The binder covered a patch of dihydrofolate reductase from Massilicoli timonensis where strands bearing nonpolar and charged side chains lay beside surface loops and an acidic stretch of helix. It was a nanobody, with three variable loops, CDR1 to CDR3, set on a framework. All structures and binding outcomes described here were computed rather than measured.

Target sequence: MIACIVCMSPNGVIGKDGVMPWHDPQELHYFKEQTMGKDILMGSVTYAHLPNPLPGRKIHVLTRHTNIIQKEAITLWSEKAAVLDRWKDSDDILMVCGGASIYEQFLPYAKRLYLSILKTNYEGDRFFPAFDEEMWELIEKRQYATFDAYQLQRKTK

Starting nanobody: QVQLQESGGGLVQAGGSLRLSCAASGTTISNRAYGWYRQAPGKQREWVAGINFFDDTYYADFVKGRFTISRDNAKNTVFLQMNSLKPEDTAVYYCNRTGLNGPESERPWGKGTQVTVSS

This is the structural model for those sequences.
């Protein structure tokens, strides 16, 4: 199963100049809680800009670049199709973590969406891709001091 | 086609109130994310308030405590209640889908509604 996990500003920003324009320790802790022990997928730019290692997660990077600097043990993928063949119809969960191009590629196949919305607005140049909100149902909502967290499931019809 | 039409602007003295309306046609507003934006002459358009598809609301710091976003599904309308207006709130106000549904630059903007706050 493919899931997306994303943190955004209230106006939908997910990045500026290749990085998140915020620092929210409580949301980083939530991200850790939701991804711990799981396979996670990201693009090479997102991987390069990780501020900290991600221990306890199996890291996958989708890129056609041959010169990626590995900071830890990672699995490289050059083709979206290979990732889909492994995960799309599996009982195993792949957590798609961005950036914008990776969300665009995998959101059409995602059955679950972990959506954090910050309570402070930020300007940026990267946005989460458009989706039809009527195709998703709320499974769980958690409220935090600095953000709200929503877990959504794709409707079957 | 989806169309959003802003109304309810006008001239008001500082400390006054206005209620803006954003009427939708060609879609329903329920279970969708909407925002209010404003643009003063010579300035960039800025986000003011948002309501997500679960009716949770978010506000820019410069309007927090003064403005309230809401919707009425029966009227297919999103509202912005503006209280304690200041001259700095003078702008054209626009509604649109929020970035939860893609970049705002890819969505057509309406004509907006003028709010003018005199001192």
């Amino acid at each position: 199963m493919i899931a997306c996990i994303v943190c955004m500003s209230p106006n939908g920003v997910i990045g500026k100049d290749g990085v998140m324009p915020w620092h929210d320790p409580q949301e980083l802790h939530y991200f850790k809680e939701q991804t711990m022990g799981k396979d996670i997928l990201m693009g090479s730019v997102t991987y390069a800009h990780l501020p900290n290692p991600l221990p306890g997660r199996k890291i996958h990077v989708l890129t056609r670049h041959t010169n990626i600097i590995q900071k830890e043990a990672i699995t490289l993928w050059s083709e979206k199709a290979a990732v889909l063949d492994r995960w799309k119809d599996s009982d195993d969960i792949l957590m798609v973590c961005g950036g914008a191009s990776i969300y665009e590629q995998f959101l059409p196949y995602a059955k679950r969406l972990y959506l954090s919305i910050l309570k402070t607005n930020y300007e940026g140049d990267r946005f989460f891709p458009a989706f039809d909100e009527e195709m998703w149902e709320l499974i769980e909502k958690r409220q935090y001091a600095t953000f709200d967290a929503y877990q959504l499931q794709r409707k079957t019809k | 086609q989806v169309q959003l039409q802003e109304s309810g602007g006008g001239l008001v003295q500082a400390g006054g109130s206005l209620r803006l309306s954003c009427a939708a046609s060609g879609t329903t507003i329920s279970n969708r994310a909407y925002g209010w934006y404003r643009q003063a002459p010579g300035k960039q358009r800025e986000w003011v308030a948002g309501i997500n598809f679960f009716d949770d609301t978010y506000y820019a710091d410069f309007v927090k405590g003064r403005f309230t976003i809401s919707r009425d599904n029966a009227k297919n309308t999103v509202f912005l209640q503006m209280n304690s207006l200041k001259p700095e709130d003078t702008a054209v106000y626009y509604c649109n889908r929020t970035g939860l549904n893609g970049p705002e630059s890819e969505r057509p903007w309406g004509k907006g509604t003028q709010v003018t706050v005199s001192s």

Residues were numbered sequentially along each chain, not by an antibody scheme. At the start, the binder's CDR2 lay across target L138, Y150 and L152, while framework W47 rested on target P10, N11 and N121. Binder R32 and R97 paired with the target's helical glutamates, E134 and E133. Each step made one or two swaps in the best design so far and was judged against it.

Step 1, R32→N + G102→Y, was predicted to impair binding. In CDR1, R32 had formed a salt bridge with target E134, whereas the short, neutral asparagine only grazed E133. The tyrosine in CDR3 found no stable partner, and binder R97 lost its salt bridge to E133. Weaker pairing with the acidic helix may have contributed, though neither swap was tested alone. Both were discarded.

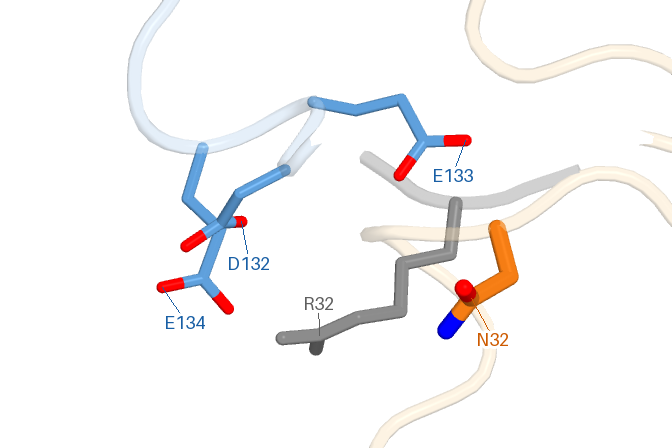
R32→N beside target D132, E133 and E134, with the old side chain gray, the new one orange and target residues blue, as in all the close-ups. Only one of the repeated predictions is pictured each time, with dashes for its possible hydrogen bonds; the text goes by what most predictions agree on, which may be fewer bonds.

In step 2, F54→L + N101→D gave a design expected to be a weaker binder. Leucine in CDR2 kept the phenylalanine's contacts with target L138 and Y150 but did not reach L152. In CDR3, aspartate settled against target A130, bringing a negative charge close to E133. Either the lost packing or the repulsion could have been responsible, and the starting design was retained.

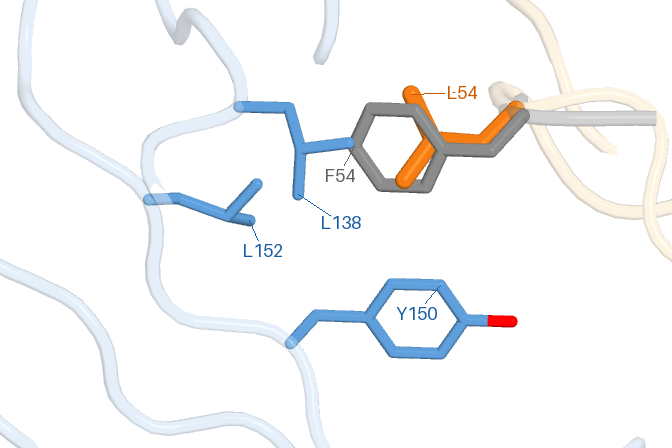
F54→L with target L138, Y150 and L152.

Step 3, S30→H + D56→L, was computed to be strongly unfavorable. S30 in CDR1 had only brushed target E134, but D56 in CDR2 had made a salt bridge with K141 and a hydrogen bond with Y150, despite lying near the like charge of D148. Leucine could supply neither bond, which suggested a cause. The variant could not be placed reliably on the target, however, so its contacts were unknown, and it was dropped.

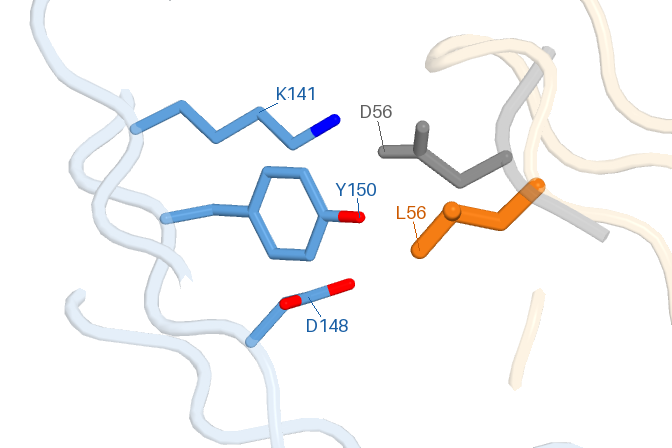
D56→L near target K141, D148 and Y150.

With R32→K + L100→Y in step 4, the nanobody was predicted to bind better. Lysine kept the positive charge but gave up the salt bridge to target E134, only skimming E133. In CDR3, L100 had packed against target M8 and L115, while tyrosine lightly touched A130 and F131. Binder Y58 also left target K119. These thinner contacts did not explain the gain. Both swaps were carried forward in the best design so far.

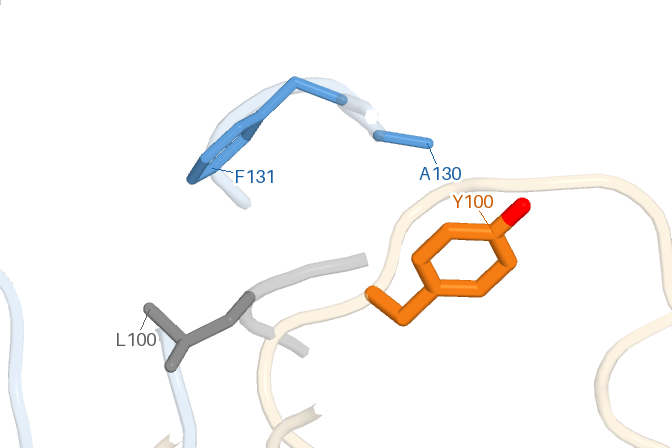
L100→Y near target A130 and F131, with the old binder laid onto the new pose.

Step 5, Y100→W + G102→M, was predicted to impair binding. The larger tryptophan kept only a faint contact with target A130, and methionine lost the glycine's slight touch on that same residue. Added bulk in CDR3 thus brought no new packing at either position, and the pair was set aside.

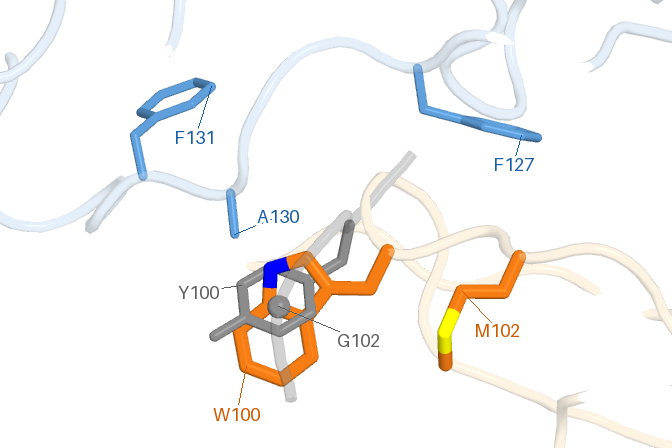
Y100→W + G102→M near target F127, A130 and F131.

The variant from step 6, R97→N + N101→G, was expected to be a weaker binder. Replacing R97 in CDR3 removed its salt bridge to target E133, and binder W47 lost contact with N11. Where N101 had only skirted the target loop from F128 to A130, glycine made a backbone-to-backbone hydrogen bond with F128. The lost charge pair plausibly outweighed that bond. Neither swap was kept.

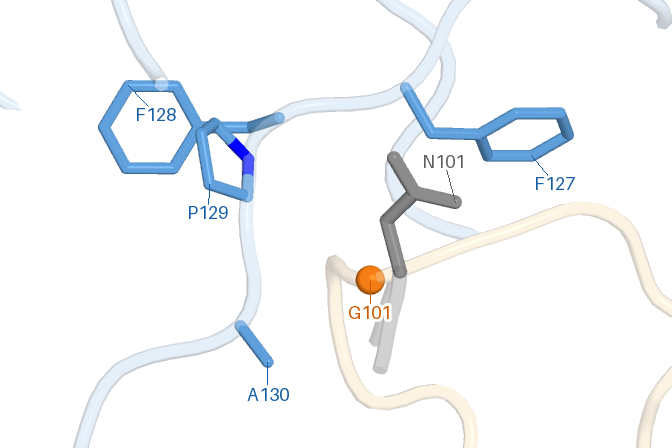
N101→G beside target F127, F128, P129 and A130.

Step 7 made the single swap N31→D, which was computed to be highly unfavorable. This CDR1 asparagine had lightly touched target E133 and E134; aspartate retained only the touch on E133, and binder W47 again left N11. Because the two side chains are nearly the same size, the likely cause was the new negative charge facing an acidic helix. N31 stayed.

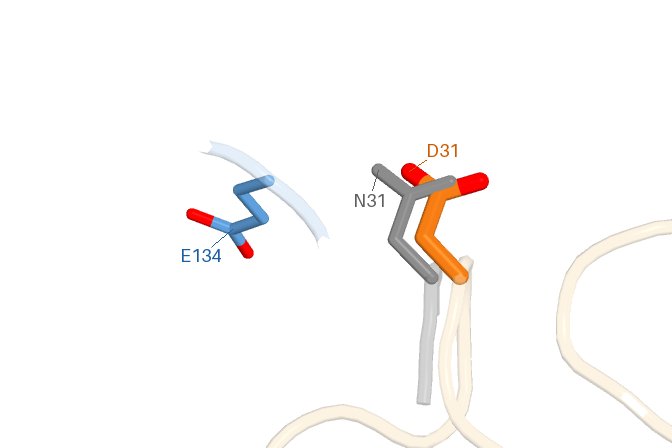
N31→D near target E134.

After D56→Y + G102→V in step 8, the design was predicted to bind far worse. Tyrosine removed the charge that had paired with target K141, and valine put a branched side chain where glycine had grazed A130. No dependable pose emerged. The result resembled step 3, which had also replaced D56, although each variant carried a second swap. This pair too was rejected.

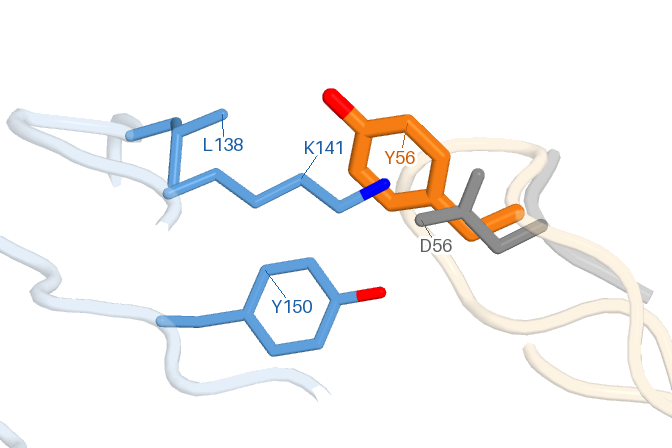
D56→Y near target L138, K141 and Y150.

Step 9, N31→S + K32→G, was predicted to impair binding. Both smaller CDR1 residues kept the same slight contacts, serine with target E133 and E134 and glycine with E133, so the contacts offered little explanation. Losing a positive charge near the glutamates, or loosening the loop with glycine, might have mattered. The swaps were not adopted.

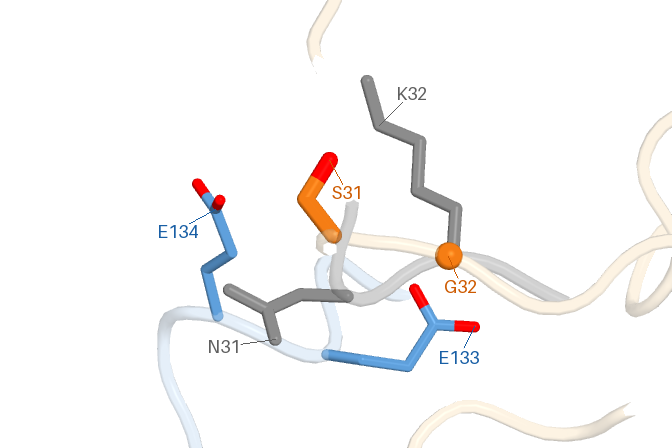
N31→S + K32→G beside target E133 and E134.

In step 10, T98→H was computed to be unfavorable. The CDR3 threonine had lain at the edge of target P10 and N11. Histidine packed against N11, but binder W47 lost its own contact there, suggesting that the larger ring merely competed with the framework for this loop. Threonine was retained.

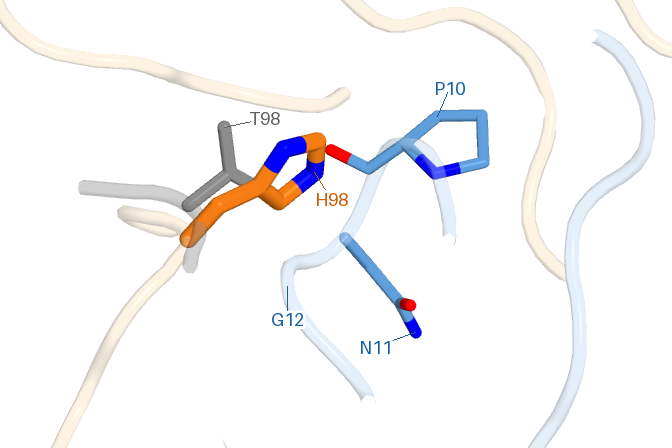
T98→H beside target P10, N11 and G12.

Step 11, Y100→F, left predicted binding essentially unchanged. Without the hydroxyl, the ring packed against target M8, L115, I117 and F131, and the backbone hydrogen-bonded to that of F131, whereas tyrosine had only brushed A130 and F131. A nonpolar ring suited these neighbors chemically, yet the richer contacts brought no computed advantage. Y100 remained.

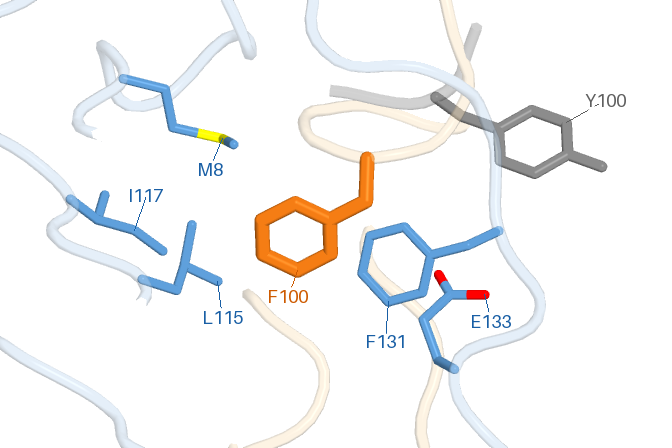
Y100→F among target M8, L115, I117, F131 and E133, with the old binder laid onto the new pose.

Made alone in step 12, F54→L was predicted to improve binding. Leucine again held target L138 and Y150 and let go of L152. This time neighboring binder F53 gained packing on L115, and Y58 regained K119. The smaller side chain may have let CDR2 sit more closely on the strands. The result also cast suspicion on N101→D in step 2, although the background had since changed. L54 joined the best design so far.

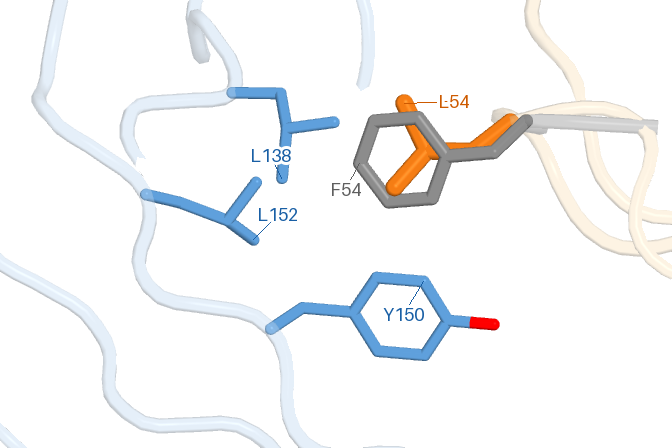
F54→L beside target L138, Y150 and L152.

Step 13, N101→G + E106→G, yielded a design expected to be a stronger binder. N101 by now had no lasting contact, and glycine made the backbone hydrogen bond with target F128 seen in step 6, here with R97 intact. Binder P103 gained packing on F127, and N31 on E134. CDR3 position 106 had no steady contact before or after. Glycine may have let the loop approach more closely, and removing a negative charge may have helped near an acidic surface, but the two effects were not separated. Both swaps were carried forward.

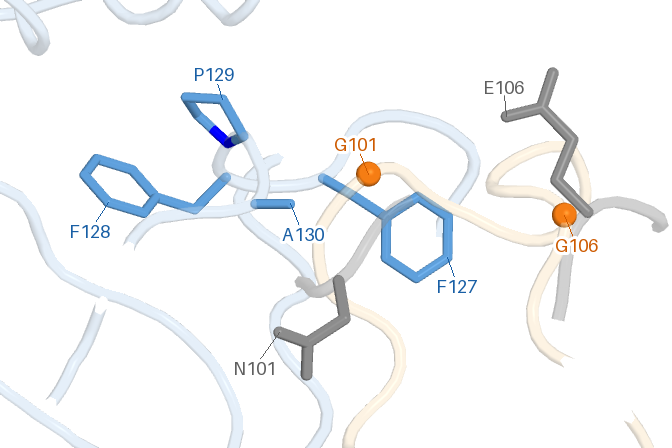
N101→G + E106→G with target F127, F128, P129 and A130, the old binder laid onto the new pose.

In step 14, A33→L + F53→L was predicted to impair binding severely. F53 in CDR2 had spanned target L115, F131, E133 and L152, while leucine reached only E133. In CDR1, L33 packed on E133 in place of the alanine's backbone hydrogen bond. Binder T28 and K32 gained polar bonds to E134, but N31, T98 and Y100 all lost contacts. Giving up the ring's nonpolar packing was a plausible cause, and the pair was discarded.

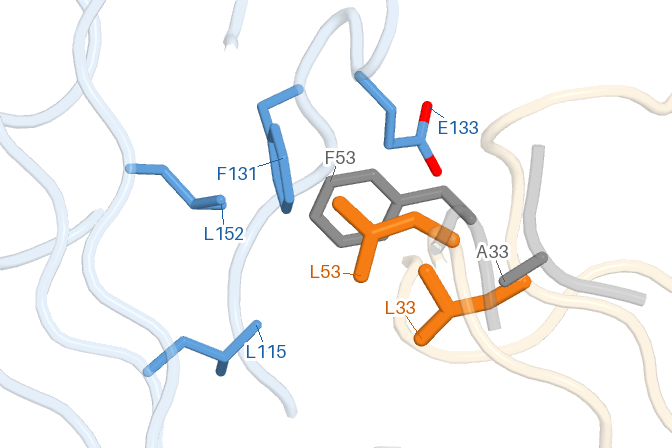
A33→L + F53→L with target L115, F131, E133 and L152.

The step 15 design, K32→S + D56→E, was expected to be a much weaker binder. Serine brushed the target glutamates as lysine had, and E56 preserved the bonds to K141 and Y150. Despite some new contacts elsewhere, binder N52 lost its hydrogen bond to Y150, and F53 came away from L115 and F131. The longer acid may have displaced CDR2, though the charge lost at position 32 could also have contributed. Neither swap was retained.

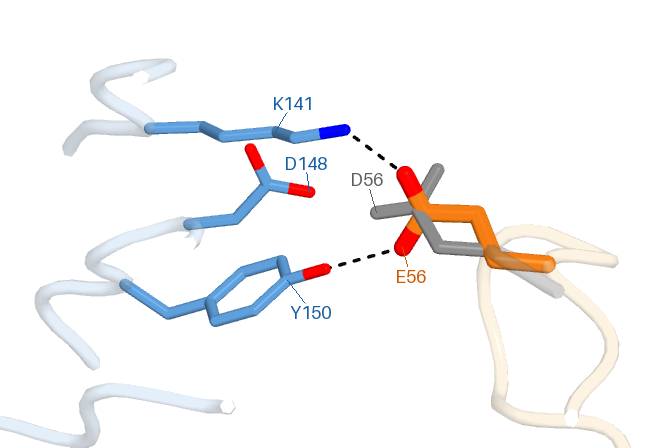
D56→E beside target K141, D148 and Y150.

Step 16, N31→S + F53→Y, was computed to be strongly unfavorable. N31 had packed on target E134, and F53 had lain against the nonpolar L115, F131 and L152, where an added hydroxyl might have been hard to accommodate. With no trustworthy pose for the variant, that explanation remained tentative. Both swaps were dropped.

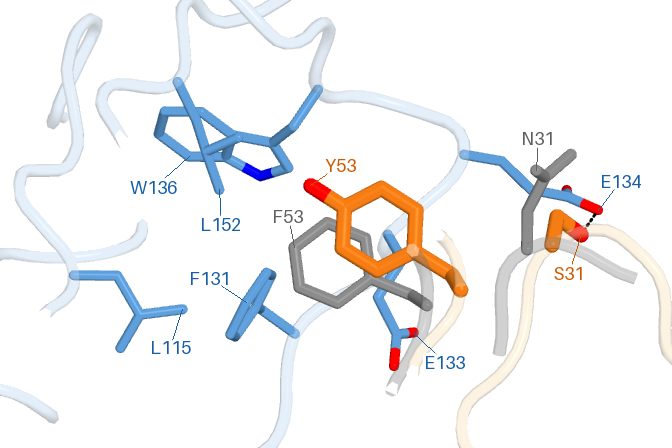
N31→S + F53→Y near target L115, F131, E133, E134, W136 and L152.

With N52→S + Y100→F in step 17, the nanobody was predicted to bind worse. The shorter serine in CDR2 lost the hydrogen bond to target Y150. F100 kept M8, A130 and F131 but exchanged G12 for F128 and E133, while binder N31, F53 and T98 each lost some packing. Since Y100→F alone had been neutral in an earlier background, N52→S was the likelier cause. The pair was not kept.

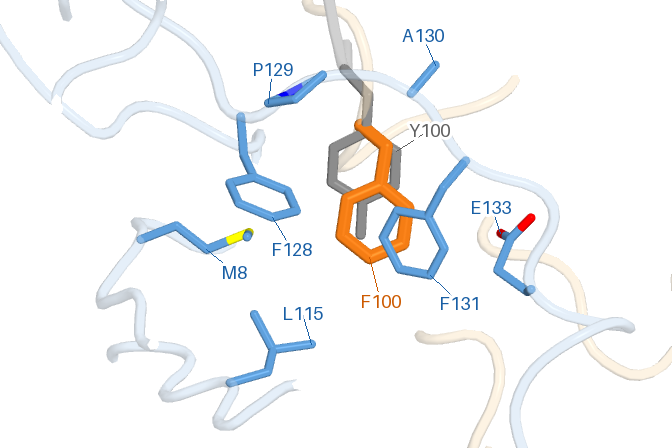
Y100→F among target M8, L115, F128, P129, A130, F131 and E133.

The best design overall came from step 13 and carried R32→K + F54→L + L100→Y + N101→G + E106→G. It was predicted to bind far better than the starting nanobody, with a confidently modelled interface.

Final nanobody: QVQLQESGGGLVQAGGSLRLSCAASGTTISNKAYGWYRQAPGKQREWVAGINFLDDTYYADFVKGRFTISRDNAKNTVFLQMNSLKPEDTAVYYCNRTGYGGPESGRPWGKGTQVTVSS

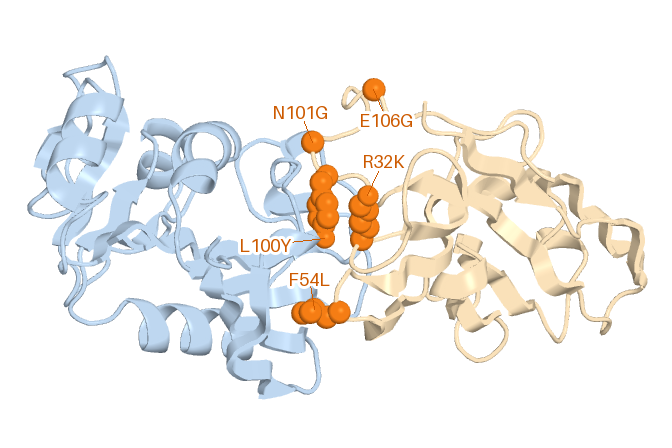
The whole final complex, with the target pale blue, the binder pale orange and side chains that differ from the start shown as orange spheres.

Taken together, the predictions favored a close fit of CDR2 to the target's strands. That meant phenylalanine at binder position 53 against target L115, F131 and L152, leucine at 54 against L138 and Y150, asparagine at 52 bonding to Y150, and a short acid at 56 pairing with K141. Binder Y58, hydrogen-bonded to D148 and Y150, and W47, on the P10 and N11 loop, also carried the interface, though neither was varied.

Facing the acidic helix, the favored binder residues were arginine at 97, neutral asparagine at 31, a positive side chain at 32 and alanine at 33. Along the target's F127 to F131 stretch, they were tyrosine or perhaps phenylalanine at 100 and glycine at 101 and 102, with another glycine at 106 outside the contact surface. The predictions argued against negative charge near target E133 and E134, extra bulk at binder 98 or 102, and replacement of F53 or D56. Much of this rested on paired swaps, and added contacts alone did not ensure better predicted binding.